Biochemist: How does a nanobody grip a surface where lysines and arginines crowd among acidic and aromatic side chains? The target is the guanosine-3',5'-bis(diphosphate) 3'-pyrophosphohydrolase MESH1.

Target: MDSDAALLLEAADFAAFKHRDQRRKDTNSTPYINHPIGVARILSHEGGVTDIKVLQAALLHDTVEDTDTTLEELEAKFGEAVAGIVREVTDDKSLPKQERKRLQVEHAPHCSPQAKLVKLADKLYNLRDLNRCTPVGWNTERVQEYFVWASEVVKGLKGTNSALEGKLEDLFREAFNSDGKATRLYC

Starting nanobody: EVQLQESGGGLVQAGGSLRLSCAASGRTFSTLYMGWFRQAPGKEREFVAEINWGGDSTYYADSVKGRFTISRDNAKNTVYLQMNSLKPEDTAVYYCAADREGSLSVLYWGQGTQVTVSS

Here is the predicted structure of the unmutated complex.
Amino acid sequence: MDSDAALLLEAADFAAFKHRDQRRKDTNSTPYINHPIGVARILSHEGGVTDIKVLQAALLHDTVEDTDTTLEELEAKFGEAVAGIVREVTDDKSLPKQERKRLQVEHAPHCSPQAKLVKLADKLYNLRDLNRCTPVGWNTERVQEYFVWASEVVKGLKGTNSALEGKLEDLFREAFNSDGKATRLYC
Amino acid sequence: EVQLQESGGGLVQAGGSLRLSCAASGRTFSTLYMGWFRQAPGKEREFVAEINWGGDSTYYADSVKGRFTISRDNAKNTVYLQMNSLKPEDTAVYYCAADREGSLSVLYWGQGTQVTVSS
């Protein structure tokens, strides 16, 4: 049976297996799977997104970039539409970091509405994480650079989802109007 | 997939030195940030040191700065942690870790190697 609940669980199960040995850079070494689940939850619970293909793509969005998963494997298991969205949000790992970051900014306005939704939720999740807890091995300057870069990417995503964009705008306003007096909590 | 294997742990007296090695399998090693974390019994795993894939940028936890040096040899797919002036509070399991540059996650962990510093 291809209920939305079953489709969601199929994607979550696949992603949980693929990310099983990976951890976030927080002080608790949180299992990586919390990130794609959190991104999908932001879309559904804060963005009002009900499109199952977008929610599945959110659950799967880092599998090609961060595991041995291929786009062909995703297409075979989840179909062309889901694999296409994941392709649009996957960086070319053969390129240097600065080029990959520049291309995310350049390509943001040109990706599909579905990919834009996933990108908005991904940035919102990560910026909230940065606000709560500096990643292990990062300094304040690196966190600030991430916020600046993320704001440039999000500019290209405008017109996609007002609820998520509003939340991102609030985060950017707070970050850029602070004179370096942001308070962080250990997580 | 990348597999990480630590070696060089052991028992050492306070004030002594120890060199940890982490051998990696996989061609993608040369595009990864490499680092060391440690975990004492009953405590959270904590960051020790990190080095970018090119070897020209390093970061250290304040507790080890000036005593520990991270380095890498991309031809051998190996990262090192030179630990000098060891203290009993450095006693922990040391884990090699790898992530892609700019990642908010650690993608791969080693199995860990025990370092015990006696007083």
């Amino acid at each position: 049976m291809d209920s939305d609940a079953a489709l969601l669980l199929e994607a979550a199960d696949f992603a949980a297996f693929k990310h099983r040995d990976q951890r976030r850079k927080d002080t608790n070494s949180t299992p990586y799977i919390n990130h794609p689940i959190g991104v999908a939850r932001i879309l559904s619970h804060e963005g009002g997104v009900t499109d199952i293909k977008v929610l599945q793509a959110a659950l799967l969005h880092d599998t090609v970039e961060d595991t041995d998963t291929t786009l062909e494997e995703l297409e075979a298991k989840f179909g062309e539409a889901v694999a296409g969205i994941v392709r649009e949000v996957t960086d070319d790992k053969s390129l240097p970091k600065q080029e990959r970051k520049r291309l995310q900014v350049e390509h943001a306005p040109h990706c599909s509405p579905q990919a834009k939704l996933v990108k908005l939720a991904d940035k919102l999740y990560n910026l909230r994480d940065l606000n709560r807890c500096t990643p292990v091995g990062w300094n304040t300057e690196r966190v600030q650079e991430y916020f600046v870069w993320a704001s440039e990417v999000v500019k290209g995503l405008k017109g996609t989802n007002s609820a998520l964009e509003g939340k991102l705008e609030d985060l950017f306003r707070e970050a850029f109007n602070s004179d370096g007096k942001a308070t962080r909590l250990y997580c | 997939e990348v597999q990480l294997q630590e070696s060089g742990g052991g028992l050492v007296q306070a004030g002594g030195s120890l060199r940890l090695s982490c051998a990696a399998s996989g061609r993608t090693f040369s595009t990864l940030y490499m680092g060391w974390f440690r975990q004492a019994p009953g405590k959270e795993r904590e960051f020790v040191a990190e080095i970018n894939w090119g070897g020209d940028s390093t970061y250290y936890a304040d507790s080890v700065k000036g005593r520990f040096t991270i380095s890498r040899d991309n031809a051998k797919n190996t990262v090192y942690l030179q630990m000098n002036s060891l203290k009993p509070e450095d006693t922990a399991v040391y884990y090699c870790a790898a992530d892609r540059e700019g990642s908010l996650s650690v993608l791969y962990w080693g199995q860990g190697t025990q370092v015990t510093v006696s007083s």

Structural biologist: Burying those charges generally means giving them partners. Every structure and outcome here is computed, not measured. Numbering runs sequentially along each chain, without an antibody scheme.

Biochemist: Start with p.Glu101Lys in the binder's CDR3. The glutamate lies against target Lys97.

Structural biologist: It is computed to be unfavorable. No reliable pose emerges; putting a positive charge beside that lysine may contribute.

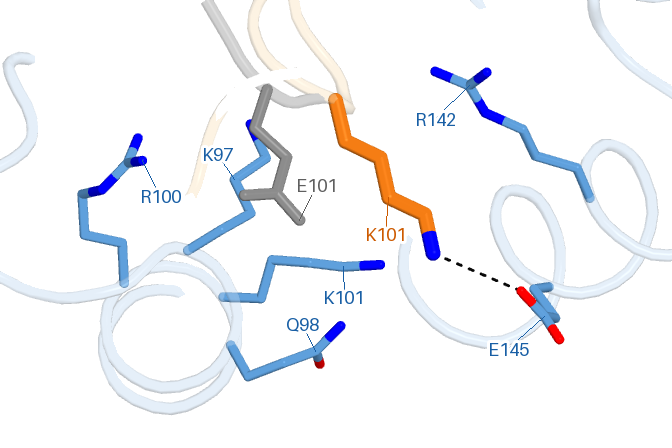
Binder p.Glu101Lys with target Lys97, Arg142 and Glu145, showing the old side chain in gray, the new in orange and target residues in blue. In every panel, a dashed line is a polar contact in that particular model; the text goes by what most predictions agree on, which may be fewer bonds.

Biochemist: What about p.Leu104Phe? This CDR3 leucine nestles among target Asn126, Leu130, Pro135 and Trp138, with a backbone hydrogen bond to Lys25.

Structural biologist: The modelled interface deteriorates and the placement becomes uncertain. Perhaps this arrangement accommodates a ring poorly.

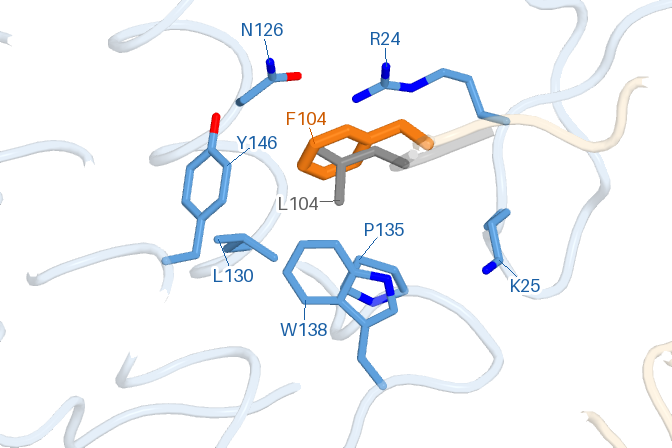
Binder p.Leu104Phe with target Lys25, Leu130 and Trp138.

Biochemist: And p.Ser105Arg, where the CDR3 serine touches target Tyr32?

Structural biologist: That is predicted to be damaging. Without a dependable pose, the cause stays open.

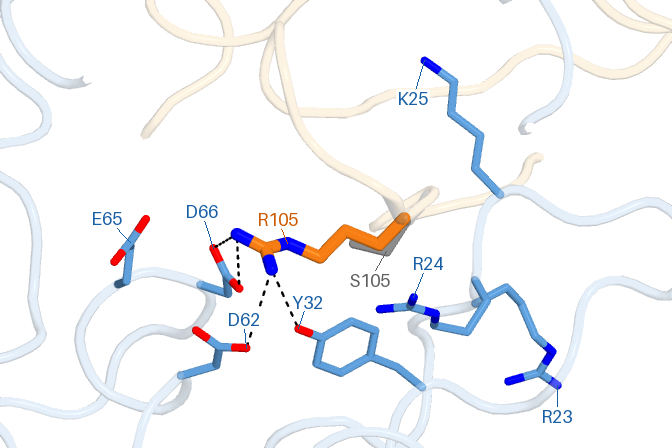
Binder p.Ser105Arg with target Tyr32 and Asp66.

Biochemist: Suppose they come together as p.Glu101Lys/p.Leu104Phe/p.Ser105Arg, replacing those same contacting residues?

Structural biologist: The combination is expected to be a weaker binder, again without a convincing placement. The starting design remains the running best.

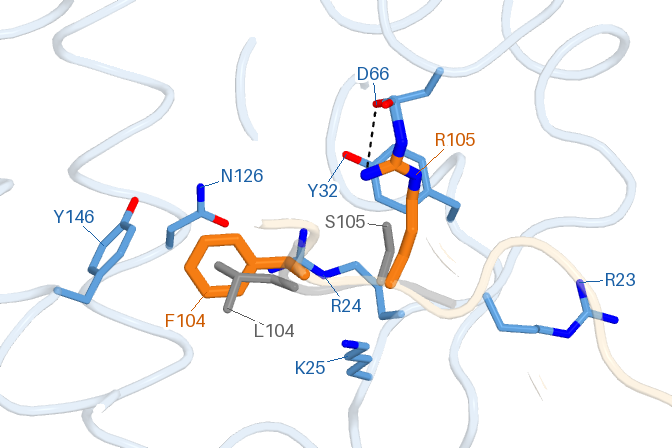
Binder p.Leu104Phe/p.Ser105Arg with target Tyr32, Asp66 and Tyr146.

Biochemist: Next is p.Thr31Asp/p.Glu101Lys/p.Gly102Phe. Thr31 in CDR1 has no consistent partner, Glu101 meets target Lys97, and Gly102 grazes target Trp138 and Arg142.

Structural biologist: The modelled interface improves, making this the running best. The pose shifts: binder Asp31 meets Lys97, binder Lys101 forms a salt bridge with Glu145, and Phe102 lies against the target's Lys101, Glu145, Tyr146 and Trp149. Binder Tyr33, Asp99 and Arg100 engage Arg142, while that Arg100 loses its bridges to Glu65 and Asp66. Aromatic burial and new charge pairing plausibly help, but no single swap can take the credit.

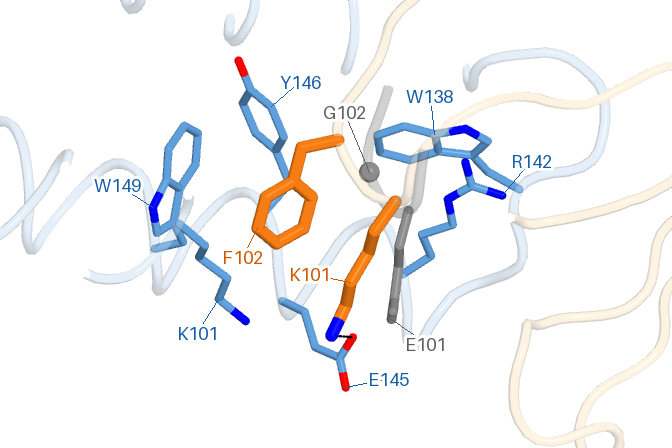
Binder p.Glu101Lys/p.Gly102Phe with target Glu145, Tyr146 and Trp149, the old binder overlaid on the new pose.

Biochemist: On that background, what does p.Leu104Gly do? The leucine keeps its pocket and also touches target Arg24.

Structural biologist: It is computed to be strongly unfavorable, with no trustworthy pose. Glycine presumably empties the pocket and loosens the loop.

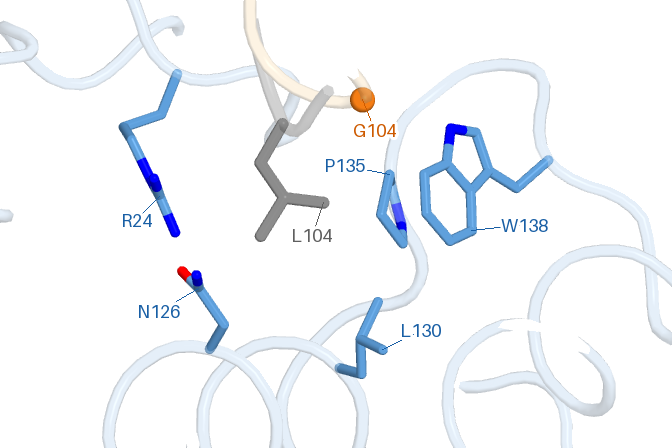
Binder p.Leu104Gly overlaid on the earlier pose, with target Leu130, Pro135 and Trp138.

Biochemist: Consider p.Glu50Phe/p.Lys101Thr/p.Val106Arg. Glu50 in CDR2 bridges target Lys25 and Arg142, binder Lys101 pairs with Glu145, and Val106 in CDR3 rests on Lys25.

Structural biologist: Expect a much weaker binder, which the prediction cannot place securely. Removing charge partners and bringing arginine near Lys25 could both hurt.

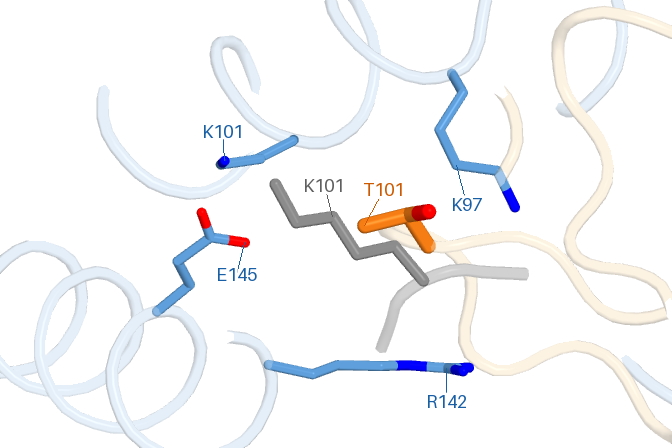
Binder p.Lys101Thr overlaid on the earlier pose, with target Arg142 and Glu145.

Biochemist: How about p.Tyr33Met/p.Asp99Ser/p.Arg100Tyr? Tyr33 in CDR1 leans on target Arg142, and Asp99 in CDR3 bridges Lys25 and Arg142. Binder Arg100 touches target Arg100, and its backbone bonds to Arg142.

Structural biologist: The modelled interface deteriorates sharply, leaving no credible pose. Losing the aspartate's salt bridges is a plausible cause, though this step cannot separate the swaps.

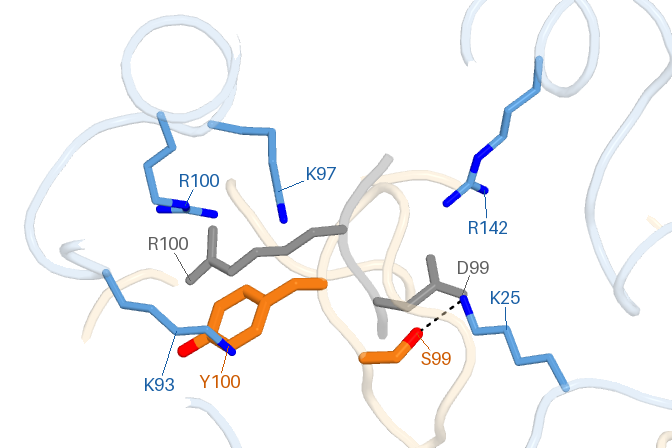
Binder p.Asp99Ser/p.Arg100Tyr with target Lys25, Arg100 and Arg142.

Biochemist: Now p.Leu104Phe on the running best, where the leucine sits between target Leu130, Trp138 and their neighbors?

Structural biologist: Here it is predicted to be highly advantageous, and it is carried forward. The ring preserves the leucine's contacts, including the backbone bond to Lys25, and also reaches Tyr146. It probably fills the pocket more completely. The same swap is unfavorable in the starting design, so the benefit seems to depend on the shifted pose or the accompanying residues.

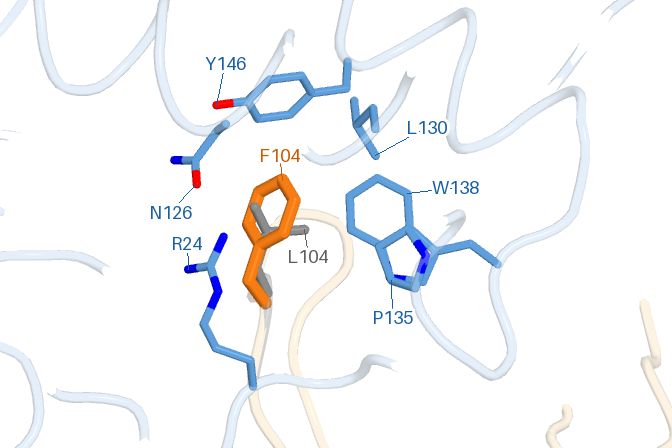
Binder p.Leu104Phe with target Leu130, Trp138 and Tyr146.

Biochemist: Take p.Arg100Asp/p.Val106Asp. The binder's arginine sits near target Lys93 and Arg100, and its valine contacts Lys25.

Structural biologist: This is computed to be very unfavorable, and the pose is unresolved. Nearby positive charge apparently isn't enough; short carboxylates may shed water without finding good partners.

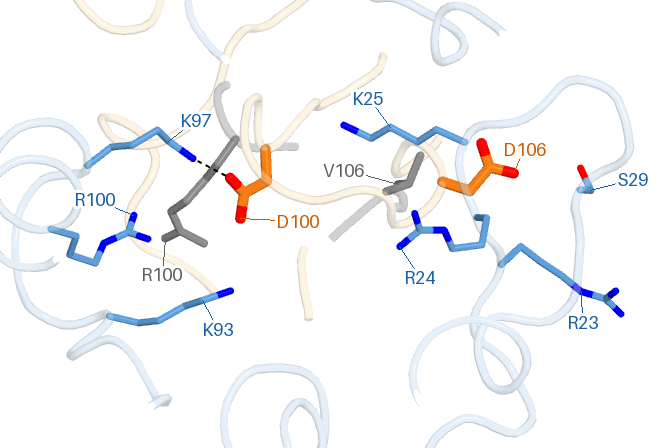
Binder p.Arg100Asp/p.Val106Asp with target Lys25, Lys93 and Arg100.

Biochemist: And p.Asp31Pro/p.Tyr33Ile/p.Ser105Lys? Asp31 touches target Lys97, Tyr33 touches Arg142, and Ser105 hydrogen-bonds to Gln22 beside Tyr32.

Structural biologist: Together they are predicted to be severely damaging, with no firm placement. CDR1 may be distorted or lose its hold on Arg142, so the lysine cannot be judged separately.

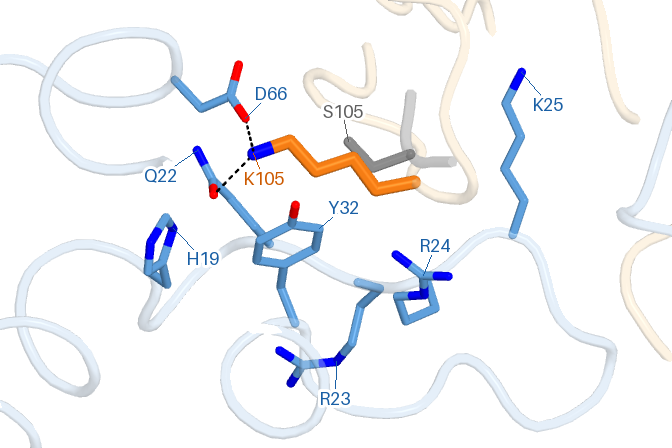
Binder p.Ser105Lys with target Gln22, Tyr32 and Asp66.

Biochemist: What happens with p.Arg100Tyr/p.Ser105Arg? The old arginine faces target Lys93 and Arg100, while the serine meets Gln22 and Tyr32.

Structural biologist: This is expected to be a stronger binder and becomes the running best. Tyr100 lies along Lys97 and retains the backbone bond to Arg142. Arg105 still touches Gln22 and Tyr32 and adds a salt bridge to Asp66. In CDR1, Arg27 gains a hydrogen bond to the target's Ser94 backbone, and Phe29 meets Pro96. Relieved repulsion and the new bridge may both contribute. Each swap also appears in an earlier unfavorable design, so context seems to matter.

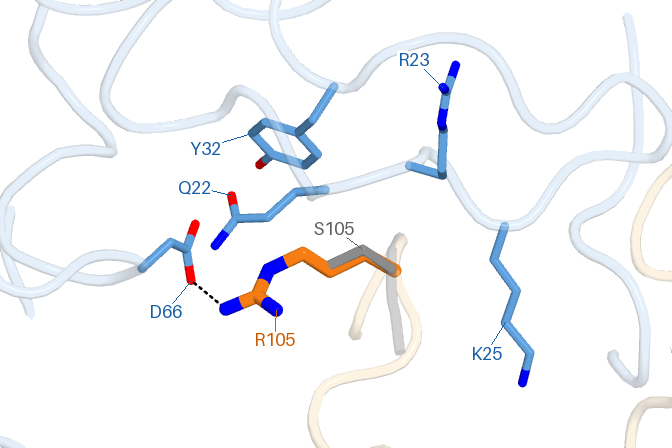
Binder p.Ser105Arg with target Gln22, Tyr32 and Asp66.

Biochemist: Then p.Ser103Asn? That CDR3 serine only brushes target Lys97 and Trp138.

Structural biologist: The modelled interface deteriorates greatly, and no pose is dependable. Such light contacts don't explain it; the loop may need a small residue here.

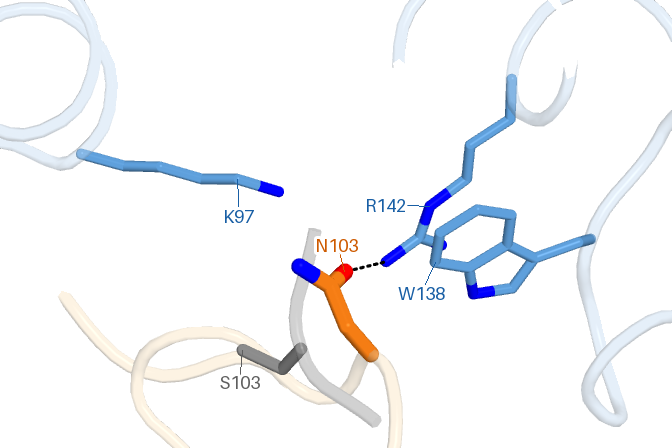
Binder p.Ser103Asn with target Lys97, Trp138 and Arg142.

Biochemist: What of p.Arg105Trp, replacing the arginine that contacts target Gln22, Tyr32 and Asp66?

Structural biologist: It is computed to be markedly unfavorable. Tryptophan touches the same residues but cannot form the Asp66 salt bridge, and binder Phe29 leaves Pro96. Charge pairing therefore seems more valuable here than bulk.

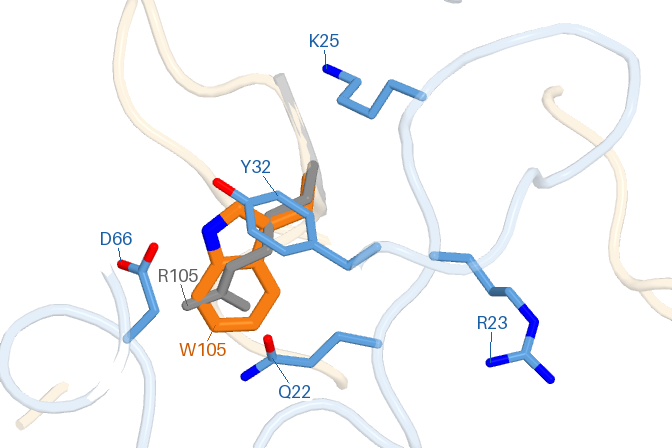
Binder p.Arg105Trp with target Gln22, Tyr32 and Asp66.

Biochemist: And p.Trp53Leu in CDR2, where tryptophan has no lasting target contact?

Structural biologist: It is predicted to be tolerated, with essentially no change, and is not kept. Leucine finds no steady partner either, which probably explains the indifference. Minor contacts rearrange elsewhere, including loss of binder Phe29 against Pro96.

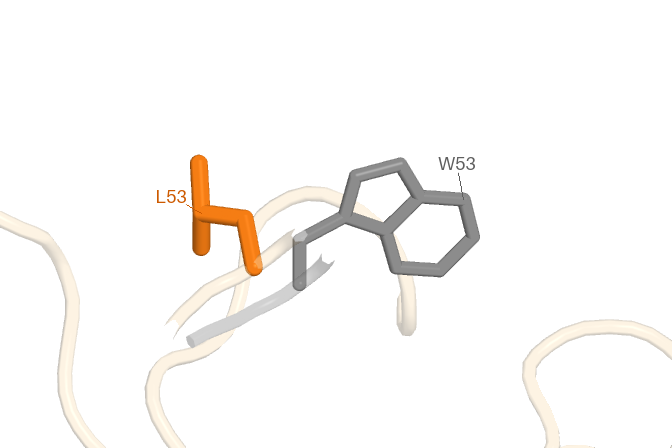
Binder p.Trp53Leu, with no target residue close enough to be drawn.

Biochemist: Which design comes out best overall?

Structural biologist: The one carrying p.Thr31Asp/p.Arg100Tyr/p.Glu101Lys/p.Gly102Phe/p.Leu104Phe/p.Ser105Arg. Its interface is confidently modelled, and it is expected to be a far stronger binder than the start.

Final nanobody: EVQLQESGGGLVQAGGSLRLSCAASGRTFSDLYMGWFRQAPGKEREFVAEINWGGDSTYYADSVKGRFTISRDNAKNTVYLQMNSLKPEDTAVYYCAADYKFSFRVLYWGQGTQVTVSS

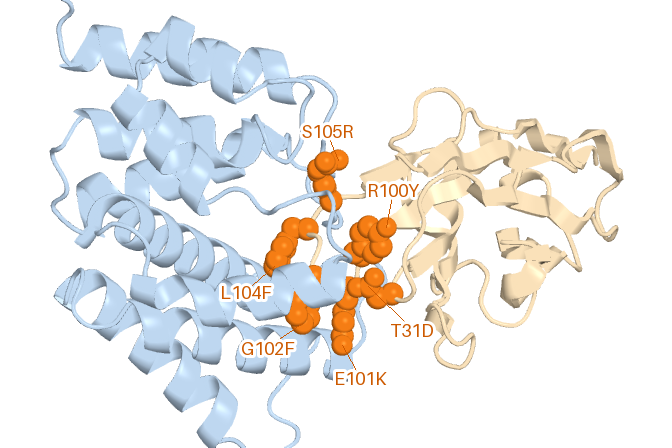
The final complex, with the target pale blue, the binder pale orange and side chains differing from the start as orange spheres.

Biochemist: So what does this target want from a binder?

Structural biologist: The predictions favor a CDR3 with aromatic anchors among matched charges. Phe104 fills the pocket of target Leu130, Pro135, Trp138 and Tyr146, Phe102 lies against Tyr146 and Trp149, and Tyr100 meets Lys97. Binder Lys101 and Arg105 pair with Glu145 and Asp66, while acidic Glu50 and Asp99 hold target Lys25 and Arg142, supported by Tyr33. The clearest single-swap evidence is at positions 103 to 105, and several preferences appear only in combination.

The predictions disfavor emptying position 104, enlarging Ser103 to asparagine, or trading Arg105 for tryptophan. Combinations that remove salt bridges or put a charge at position 106 also fare poorly.